# Nanobody edits against the Holliday junction DNA helicase RuvB

Target, bacterial RuvB (possibly a single domain): MRDFAQIMGDGVIDDLITDKALTMLDVDHEGLDYVDQKILRTMIEMYGGGPVGLGTLSVNIAEERETVEDMYEPYLIQKGFIMRTRSGRVATAKAYEHLGYEYNEK

Starting nanobody, numbered sequentially like the target: QVQLVETGGGLVQPGGSLRLSCTASGFTSNDYISTWYRQAPGKQRELVAVIAVRTGRTNYTDSVRGRFTISRDNTKNMVYLQMNSLKPEDTAVYYCNVLGNSSWGQGTQVTVSS

Here is the predicted structure of the unmutated complex.
Amino acid sequence: MRDFAQIMGDGVIDDLITDKALTMLDVDHEGLDYVDQKILRTMIEMYGGGPVGLGTLSVNIAEERETVEDMYEPYLIQKGFIMRTRSGRVATAKAYEHLGYEYNEK
Amino acid sequence: QVQLVETGGGLVQPGGSLRLSCTASGFTSNDYISTWYRQAPGKQRELVAVIAVRTGRTNYTDSVRGRFTISRDNTKNMVYLQMNSLKPEDTAVYYCNVLGNSSWGQGTQVTVSS
Repeated sequence: MRDFAQIMGDGVIDDLITDKALTMLDVDHEGLDYVDQKILRTMIEMYGGGPVGLGTLSVNIAEERETVEDMYEPYLIQKGFIMRTRSGRVATAKAYEHLGYEYNEK
Repeated sequence: QVQLVETGGGLVQPGGSLRLSCTASGFTSNDYISTWYRQAPGKQRELVAVIAVRTGRTNYTDSVRGRFTISRDNTKNMVYLQMNSLKPEDTAVYYCNVLGNSSWGQGTQVTVSS
């Protein structure tokens, strides 16, 4: 299975053309746009990394539940930034590290 | 392996239109950034347009903004470049690619001439 992180994360990002394309789309090297990052920051800063329900999360980031569930959540799960649990969504250590937060495992 | 096939090029008069098509295979999801580049004879390959396939966000280099539109048909795994109001300076071989992929297709020739 090939994905964005596999293509981008193995040292091919230092191409000037690659940097122009990422800048033109306002995404980081993992392919996360502003909304992706807002989801993760909200989970970490407001909910201690979760668990947090989808409905609560959607309201706090001012996005439609369907948009978060259908467009953003699958990518964040696939890339390992969040997980689904019985109690809701949880931000992973990868999410903390990627955004520069200190991860404290309970 | 990623496979890229460009089609839709041709000879067109100034002010005309063409639609280029790109088939990219070898991906199992829509989590990539698709790109169009062009290369005129004796010049460096330049970025023309980009689309984040997951979200549908697009952007363009200034020289084509307002004239070219990049789009995707998820049901056909196709990416398109609609080129309107074509000018002689748009003459080039056009390539599609996926960001970070080092392999290139054969490209498709676009020639704008009276």

All structures and binding outcomes below were predicted by computer rather than measured.

## Step 1. I51S and N59L

In binder CDR2, Ile51 grazed target Leu25, while Asn59 lay against target Met24 and hydrogen-bonded to its backbone. The edits were expected to hurt binding severely, and the variant could not be placed reliably. Ser51 may have weakened the nanobody's core, and leucine cannot make the side-chain hydrogen bond.

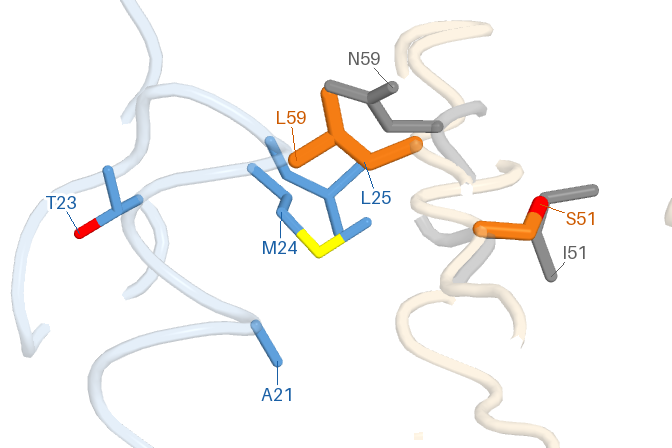
N59L and I51S overlaid on the parent pose near target Met24 and Leu25, with old side chains gray, new ones orange and target residues blue. Each close-up shows one of several predicted models, with close polar atoms joined by dashes; the text goes by what most predictions agree on, which may be fewer bonds.

## Step 2. R57Y and N101L

Binder Arg57 (CDR2) brushed target Leu25 and Asp26, and Asn101 (CDR3) brushed target Ile7. A large loss was predicted, with no dependable pose. Such light contacts explained little, although positive charge near Asp26 may have mattered.

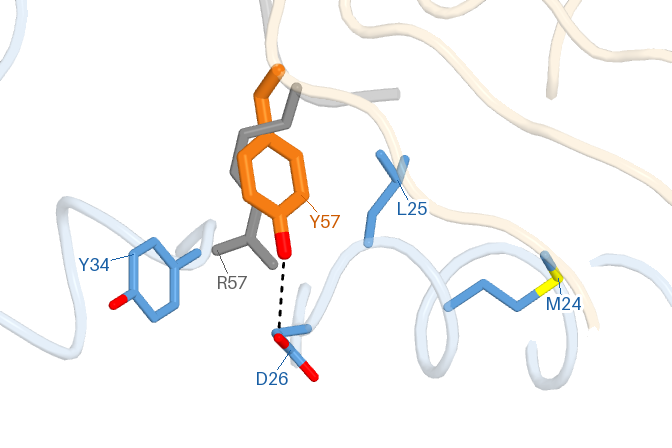
R57Y beside target Leu25, Asp26 and Tyr34.

## Step 3. F27R and R54A

Binder Phe27 (CDR1) rested on target Ile7. Arg54 (CDR2) formed a salt bridge with target Asp36, hydrogen-bonded to the Gly31 and Met71 backbones and lay against Tyr75. This pair was expected to hurt badly, leaving the pose uncertain. Alanine lacks arginine's reach and charge, a plausible cause that could not be separated from F27R.

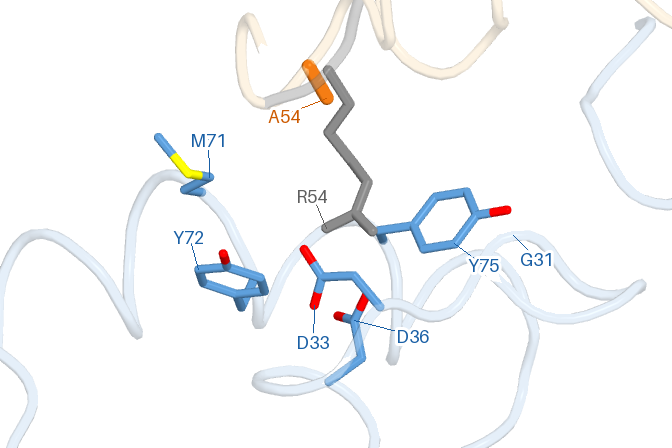
R54A superimposed on the parent pose near target Gly31, Asp36, Met71 and Tyr75.

## Step 4. S29N and T55S

Binder Ser29 (CDR1) lightly touched target Gln78, and Thr55 (CDR2) sat against target Met71. The edits were expected to hurt, and no reliable pose emerged. Removing threonine's methyl group may have loosened the fit against methionine.

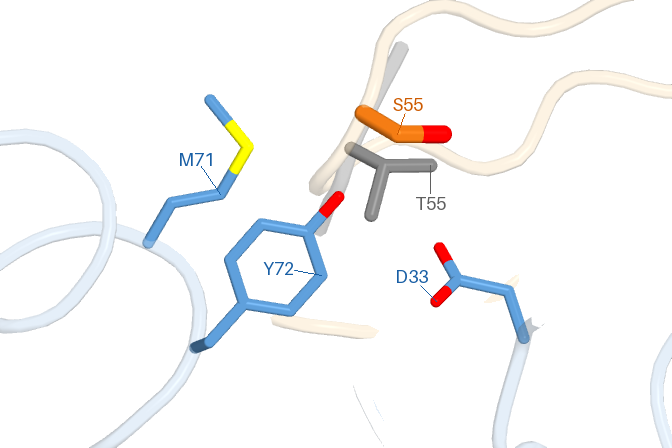
T55S beside target Asp33, Met71 and Tyr72.

## Step 5. V50L and R57N

Binder Val50 (CDR2) nestled against the helical target residues Ala21, Met24 and Leu25, while Arg57 skimmed Leu25 and Asp26. Predicted binding fell steeply, without a credible pose. Leucine may have crowded the helix, or the lost charge may have been missed.

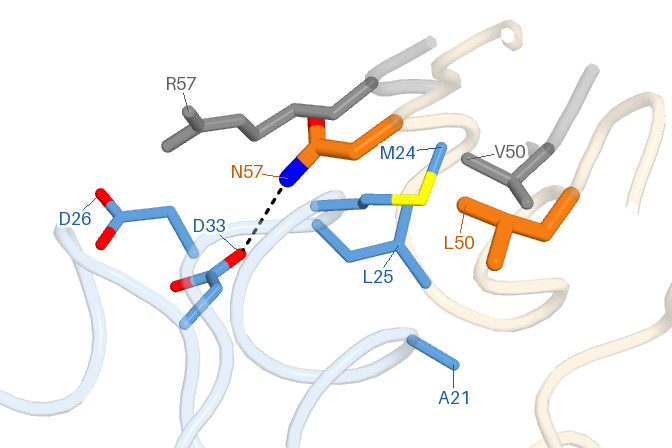
V50L and R57N near target Ala21, Met24, Leu25 and Asp26.

## Step 6. R54Y and N59I

These edits removed binder Arg54's salt bridge to target Asp36 and Asn59's hydrogen bond to target Met24. Together they were expected to hurt greatly, and the placement was unresolved. Tyrosine could in principle pack against the target's aromatic rings, but offers no charge to the aspartate.

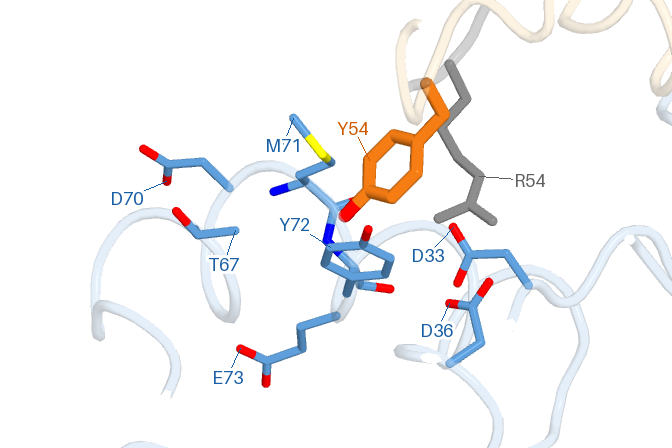
R54Y overlaid on the parent pose near target Asp36, Met71 and Tyr72.

## Step 7. V50Y and R57L

Binder Val50, on the target's Ala21 patch, became aromatic, and Arg57, near target Asp26, became nonpolar. The prediction was much poorer and gave no trustworthy pose. As in step 5, added bulk and lost charge were both possible causes.

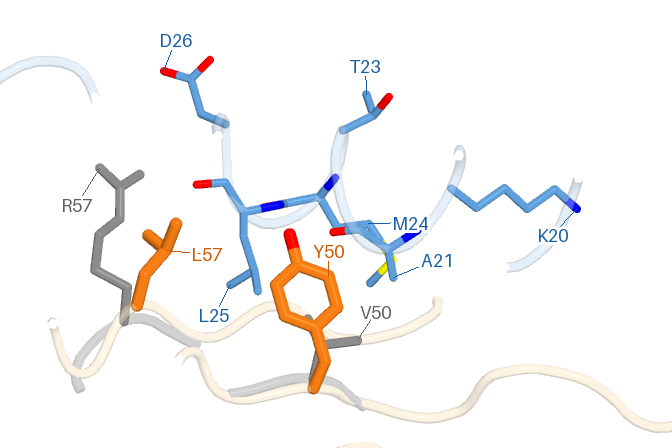
V50Y and R57L mapped onto the parent pose near target Ala21, Met24, Leu25 and Asp26.

## Step 8. D31Q and N101K

Binder Asp31 (CDR1) touched target Tyr75 and formed a salt bridge with Lys79, but lay near the like-charged Asp3. Binder Asn101 grazed target Ile7. The edits were expected to make little difference, so the parent sequence stayed.

Gln31 held no steady contact, and Lys101 still only grazed Ile7. The pose shifted, bringing binder Tyr32 onto target Tyr75 and breaking Arg54's hydrogen bond to target Met71. Relief of repulsion may have offset the lost salt bridge.

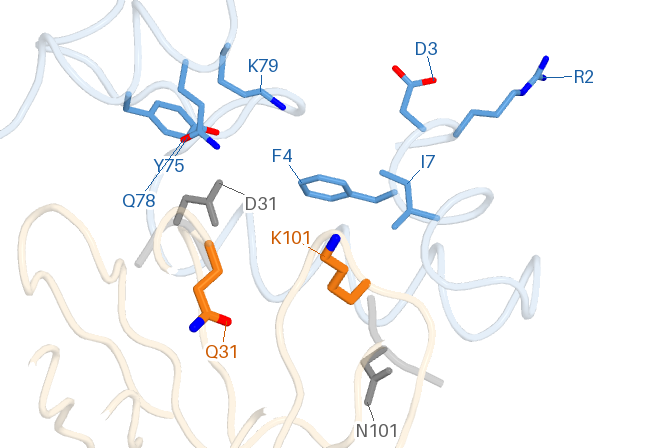
D31Q and N101K near target Asp3, Ile7, Tyr75 and Lys79.

## Step 9. D31L and V50M

Binder Asp31 had paired with target Lys79, and Val50 had fitted against target Ala21, Met24 and Leu25. Replacing both was expected to hurt sharply, and no convincing pose was found. Because step 8 had tolerated losing Asp31, the longer side chain at 50 was the likelier cause.

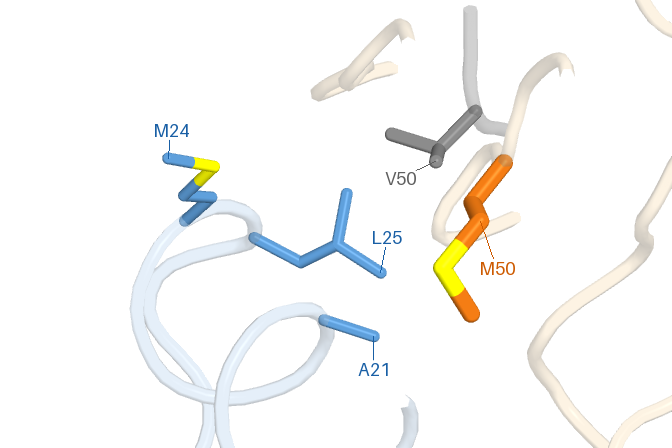
V50M against target Ala21, Met24 and Leu25.

## Step 10. V50W and R54L

Tryptophan replaced binder Val50 beside target Ala21, and leucine replaced Arg54, the partner of target Asp36. A heavy loss was predicted, with the pose undetermined. Either a crowded helix contact or an unpartnered aspartate could have been responsible.

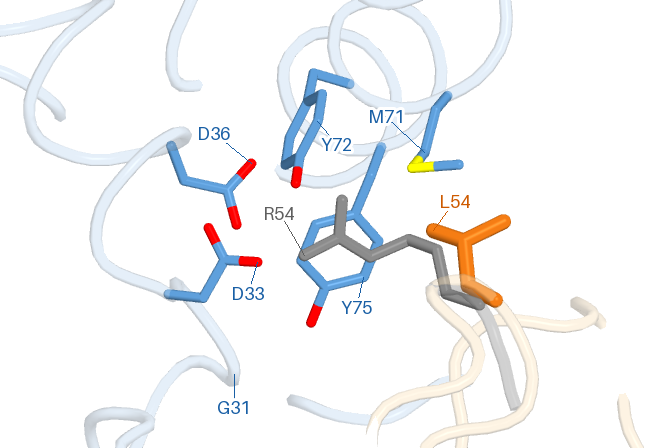
R54L superimposed on the parent pose near target Asp36, Met71 and Tyr75.

## Step 11. R54W and L99Q

Binder Arg54 reached target Asp36, while Leu99 (CDR3) covered target Thr18, Ala21 and Leu22. These edits were expected to hurt substantially and yielded no dependable placement. Tryptophan could not supply the salt bridge, and polar glutamine probably suited the largely nonpolar helix face poorly.

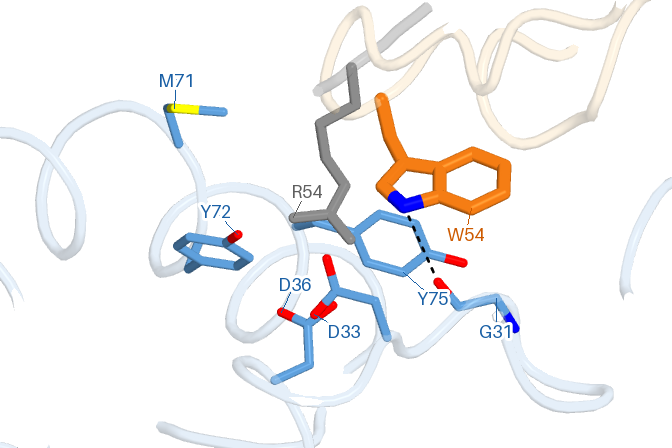
R54W near target Asp36, Met71, Tyr72 and Tyr75.

## Step 12. A52P and V98A

Binder Ala52 (CDR2) made glancing contact with target Leu25, as did Val98 (CDR3) with target Ile7. Predicted binding was far worse, and the pose was unreliable. The contacts did not explain this, though proline's constrained backbone may have distorted CDR2.

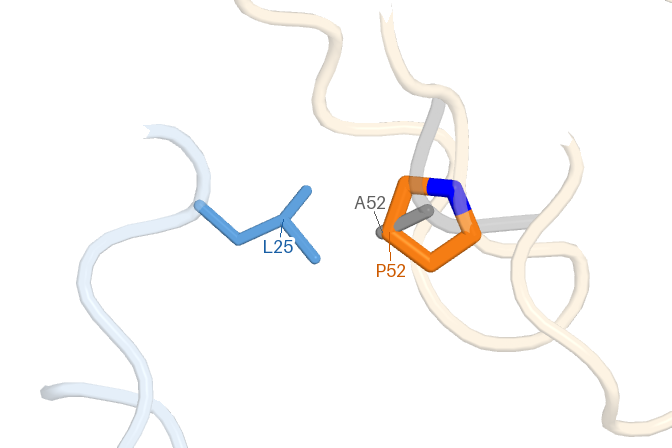
A52P beside target Leu25.

## Step 13. D31P and L99F

Binder Asp31 lay by target Tyr75 and Lys79, and Leu99 rested on target Thr18, Ala21 and Leu22. The pair was expected to leave binding about unchanged and was not retained.

In a shifted pose, Pro31 had no lasting contact, while Phe99 kept Thr18 and Leu22 and exchanged Ala21 for target His29. Binder Tyr32 met target Gly31, and Arg54 gained target Tyr72 but lost its hydrogen bond to Met71. Position 99 apparently had room for a larger hydrophobic group.

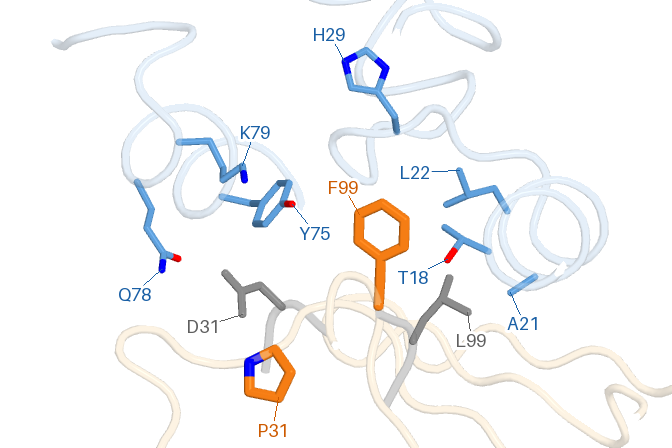
L99F and D31P near target Thr18, Leu22, His29, Tyr75 and Lys79.

## Step 14. D31L and N59F

Binder Asp31 had its salt bridge to target Lys79, and Asn59 its hydrogen bond to target Met24. The edits were expected neither to help nor to hurt appreciably, and the parent sequence was kept.

Leu31 made no stable contact, but Phe59 spread across target Lys20, Ala21 and Met24. As the pose moved, binder Phe27, Tyr32 and Ile33 gained target Gln78, Tyr75 and Val27, respectively. Framework Tyr37 left target Ile17, and Leu47 left Ala21 and Met24. New packing seemed to balance these losses, suggesting that the Asn59 hydrogen bond was replaceable.

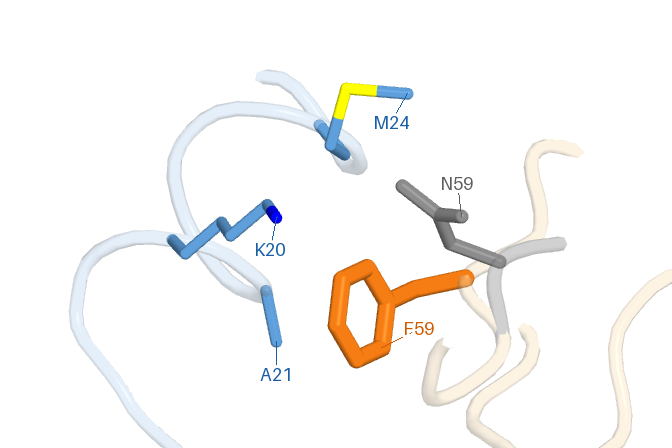
N59F near target Lys20, Ala21 and Met24, with the old binder overlaid on the new pose.

## Step 15. F27W and R57W

Binder Phe27 lay on target Ile7, and Arg57 brushed target Leu25 and Asp26. Tryptophan at both sites was expected to hurt considerably, and no firm pose resulted. Every variant lacking Arg57 had fared poorly, hinting that its charge mattered, although it was never edited alone.

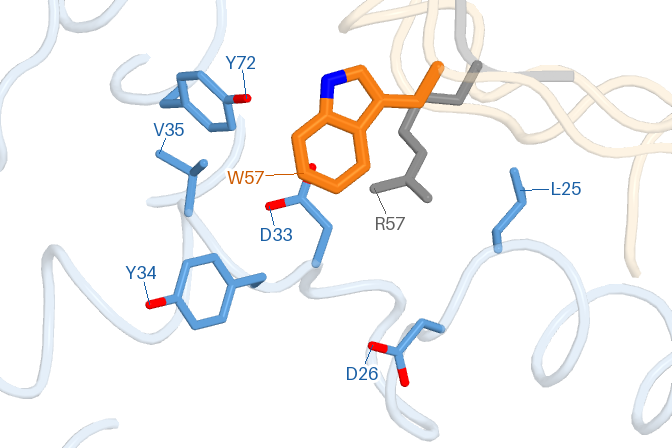
R57W near target Leu25, Asp26, Tyr34 and Tyr72.

## Step 16. S29N and Y32N

In binder CDR1, Ser29 skimmed target Gln78 and Tyr32 skimmed target Phe4. The edits were expected to help, and the variant became the parent sequence.

Asn29 remained at the fringe of Gln78, whereas Asn32 hydrogen-bonded to the target Gly31 backbone and packed against Tyr75. The pose shifted, and target Asp14 gained a salt bridge from framework Arg45 and a hydrogen bond from Trp104. Binder Arg54 gained target Tyr72 but released Gly31, and Leu99 left target Thr18 and Ala21. The compact amide at 32 may have let the nanobody settle into this arrangement, though neither edit was tested alone.

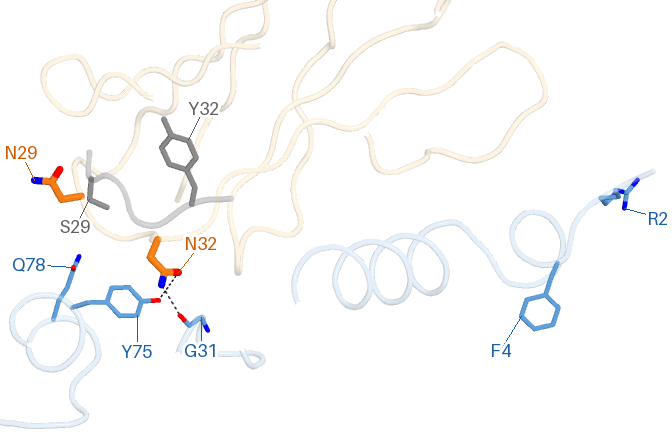
Y32N and S29N near target Phe4, Gly31, Tyr75 and Gln78.

## Step 17. F27W and D31V

In the new parent sequence, binder Phe27 had no steady target contact and Asp31 only grazed target Tyr75. These edits were expected to help greatly, and both were carried forward.

Neither Trp27 nor Val31 touched the target consistently, so contacts did not explain the gain. A change in CDR1 conformation, or removal of a negative charge near an acidic target, may have contributed.

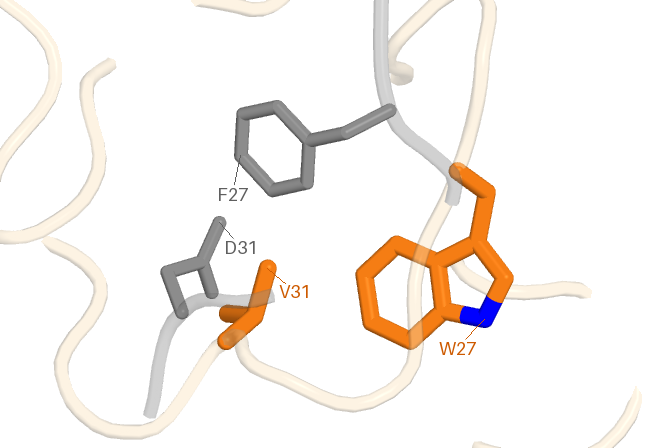
D31V and F27W, with no target residue near enough to be drawn.

## Step 18. N30D and N32Y

Binder Asn30 (CDR1) rested against target Gln78, while Asn32 bonded to the target Gly31 backbone and touched Tyr75. The pair was expected to hurt markedly and was discarded.

Asp30 had no steady contact. Tyr32 kept Tyr75 but hydrogen-bonded to Gln78 instead of Gly31. Binder Ala52 gained target Leu25, yet Gln44 left target Ile13, and the salt bridges from Arg45 to target Asp14 and Arg57 to target Asp26 disappeared. The bulkier ring or the added negative charge may have unsettled these distant contacts.

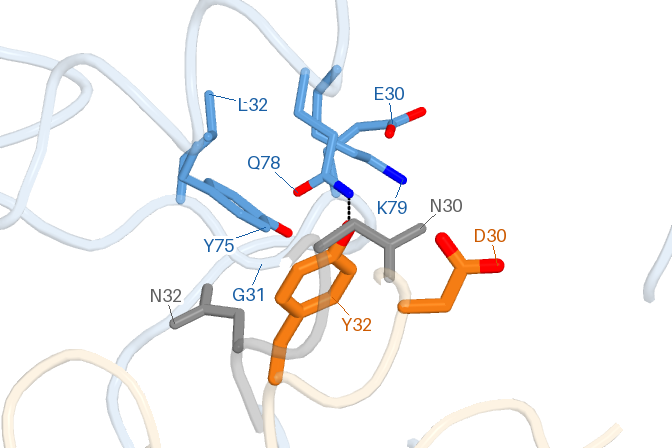
N32Y and N30D near target Glu30, Gly31, Tyr75 and Gln78.

## Step 19. I51L and N59H

Binder Ile51 lightly touched target Leu25, and Asn59 packed against target Met24 and bonded to its backbone. A large drop in binding was predicted, so the parent sequence stood.

Leu51 lost steady contact, and His59 lay on target Ala21 instead of Met24. The pose shifted, with binder Ala52 gaining target Leu25 as Ile33 lost it, and Gln44 and Arg45 releasing target Ile13 and Asp14. Histidine apparently replaced neither asparagine's hydrogen bond nor phenylalanine's broad packing, although I51L may also have contributed.

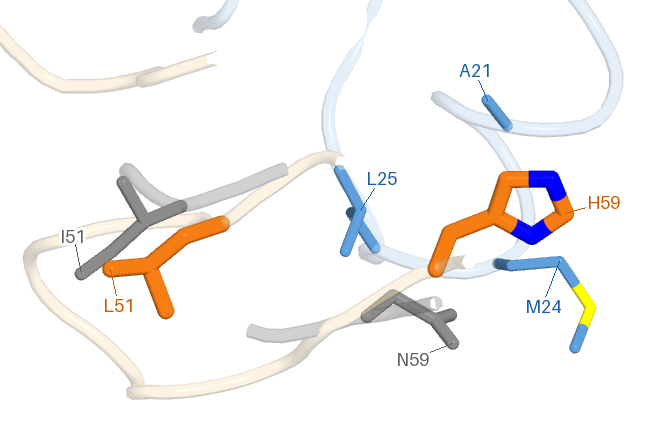
N59H and I51L near target Ala21, Met24 and Leu25.

## Final design and target preferences

The best design, from step 17, carried F27W, S29N, D31V and Y32N. It had a confidently modelled interface and was expected to bind far better than the starting nanobody.

Final sequence: QVQLVETGGGLVQPGGSLRLSCTASGWTNNVNISTWYRQAPGKQRELVAVIAVRTGRTNYTDSVRGRFTISRDNTKNMVYLQMNSLKPEDTAVYYCNVLGNSSWGQGTQVTVSS

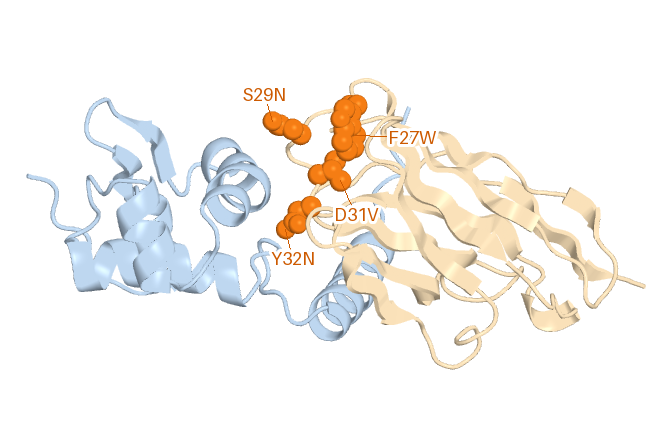
The final complex, with the target pale blue, the binder pale orange and side chains differing from the start as orange spheres.

The predictions favored hydrophobic cover along the target helix from Ile17 to Leu25, supplied by binder Ile33, Tyr37, Leu47, Val50 and Leu99. Position 50 appeared to need a compact side chain, while 99 tolerated phenylalanine. Around this patch, they favored arginines facing acidic target residues: Arg45 with Asp14, Arg57 with Asp26, and Arg54 with Asp36, where it also packed against Tyr72 and Tyr75.

The preferred design also placed small amides on the target, with binder Asn32 and Asn59 bonding to the Gly31 and Met24 backbones and Asn30 lying against Gln78. Framework Gln44 met target Ile13, and Trp104 bonded to target Asp14. Position 31 did not need its negative charge.

Since all edits came in pairs, individual effects remained inferences. The predictions nevertheless argued against enlarging Val50, replacing Arg54 or Arg57, disturbing Ile51 or Ala52, making position 99 polar, or combining an acid at 30 with tyrosine at 32.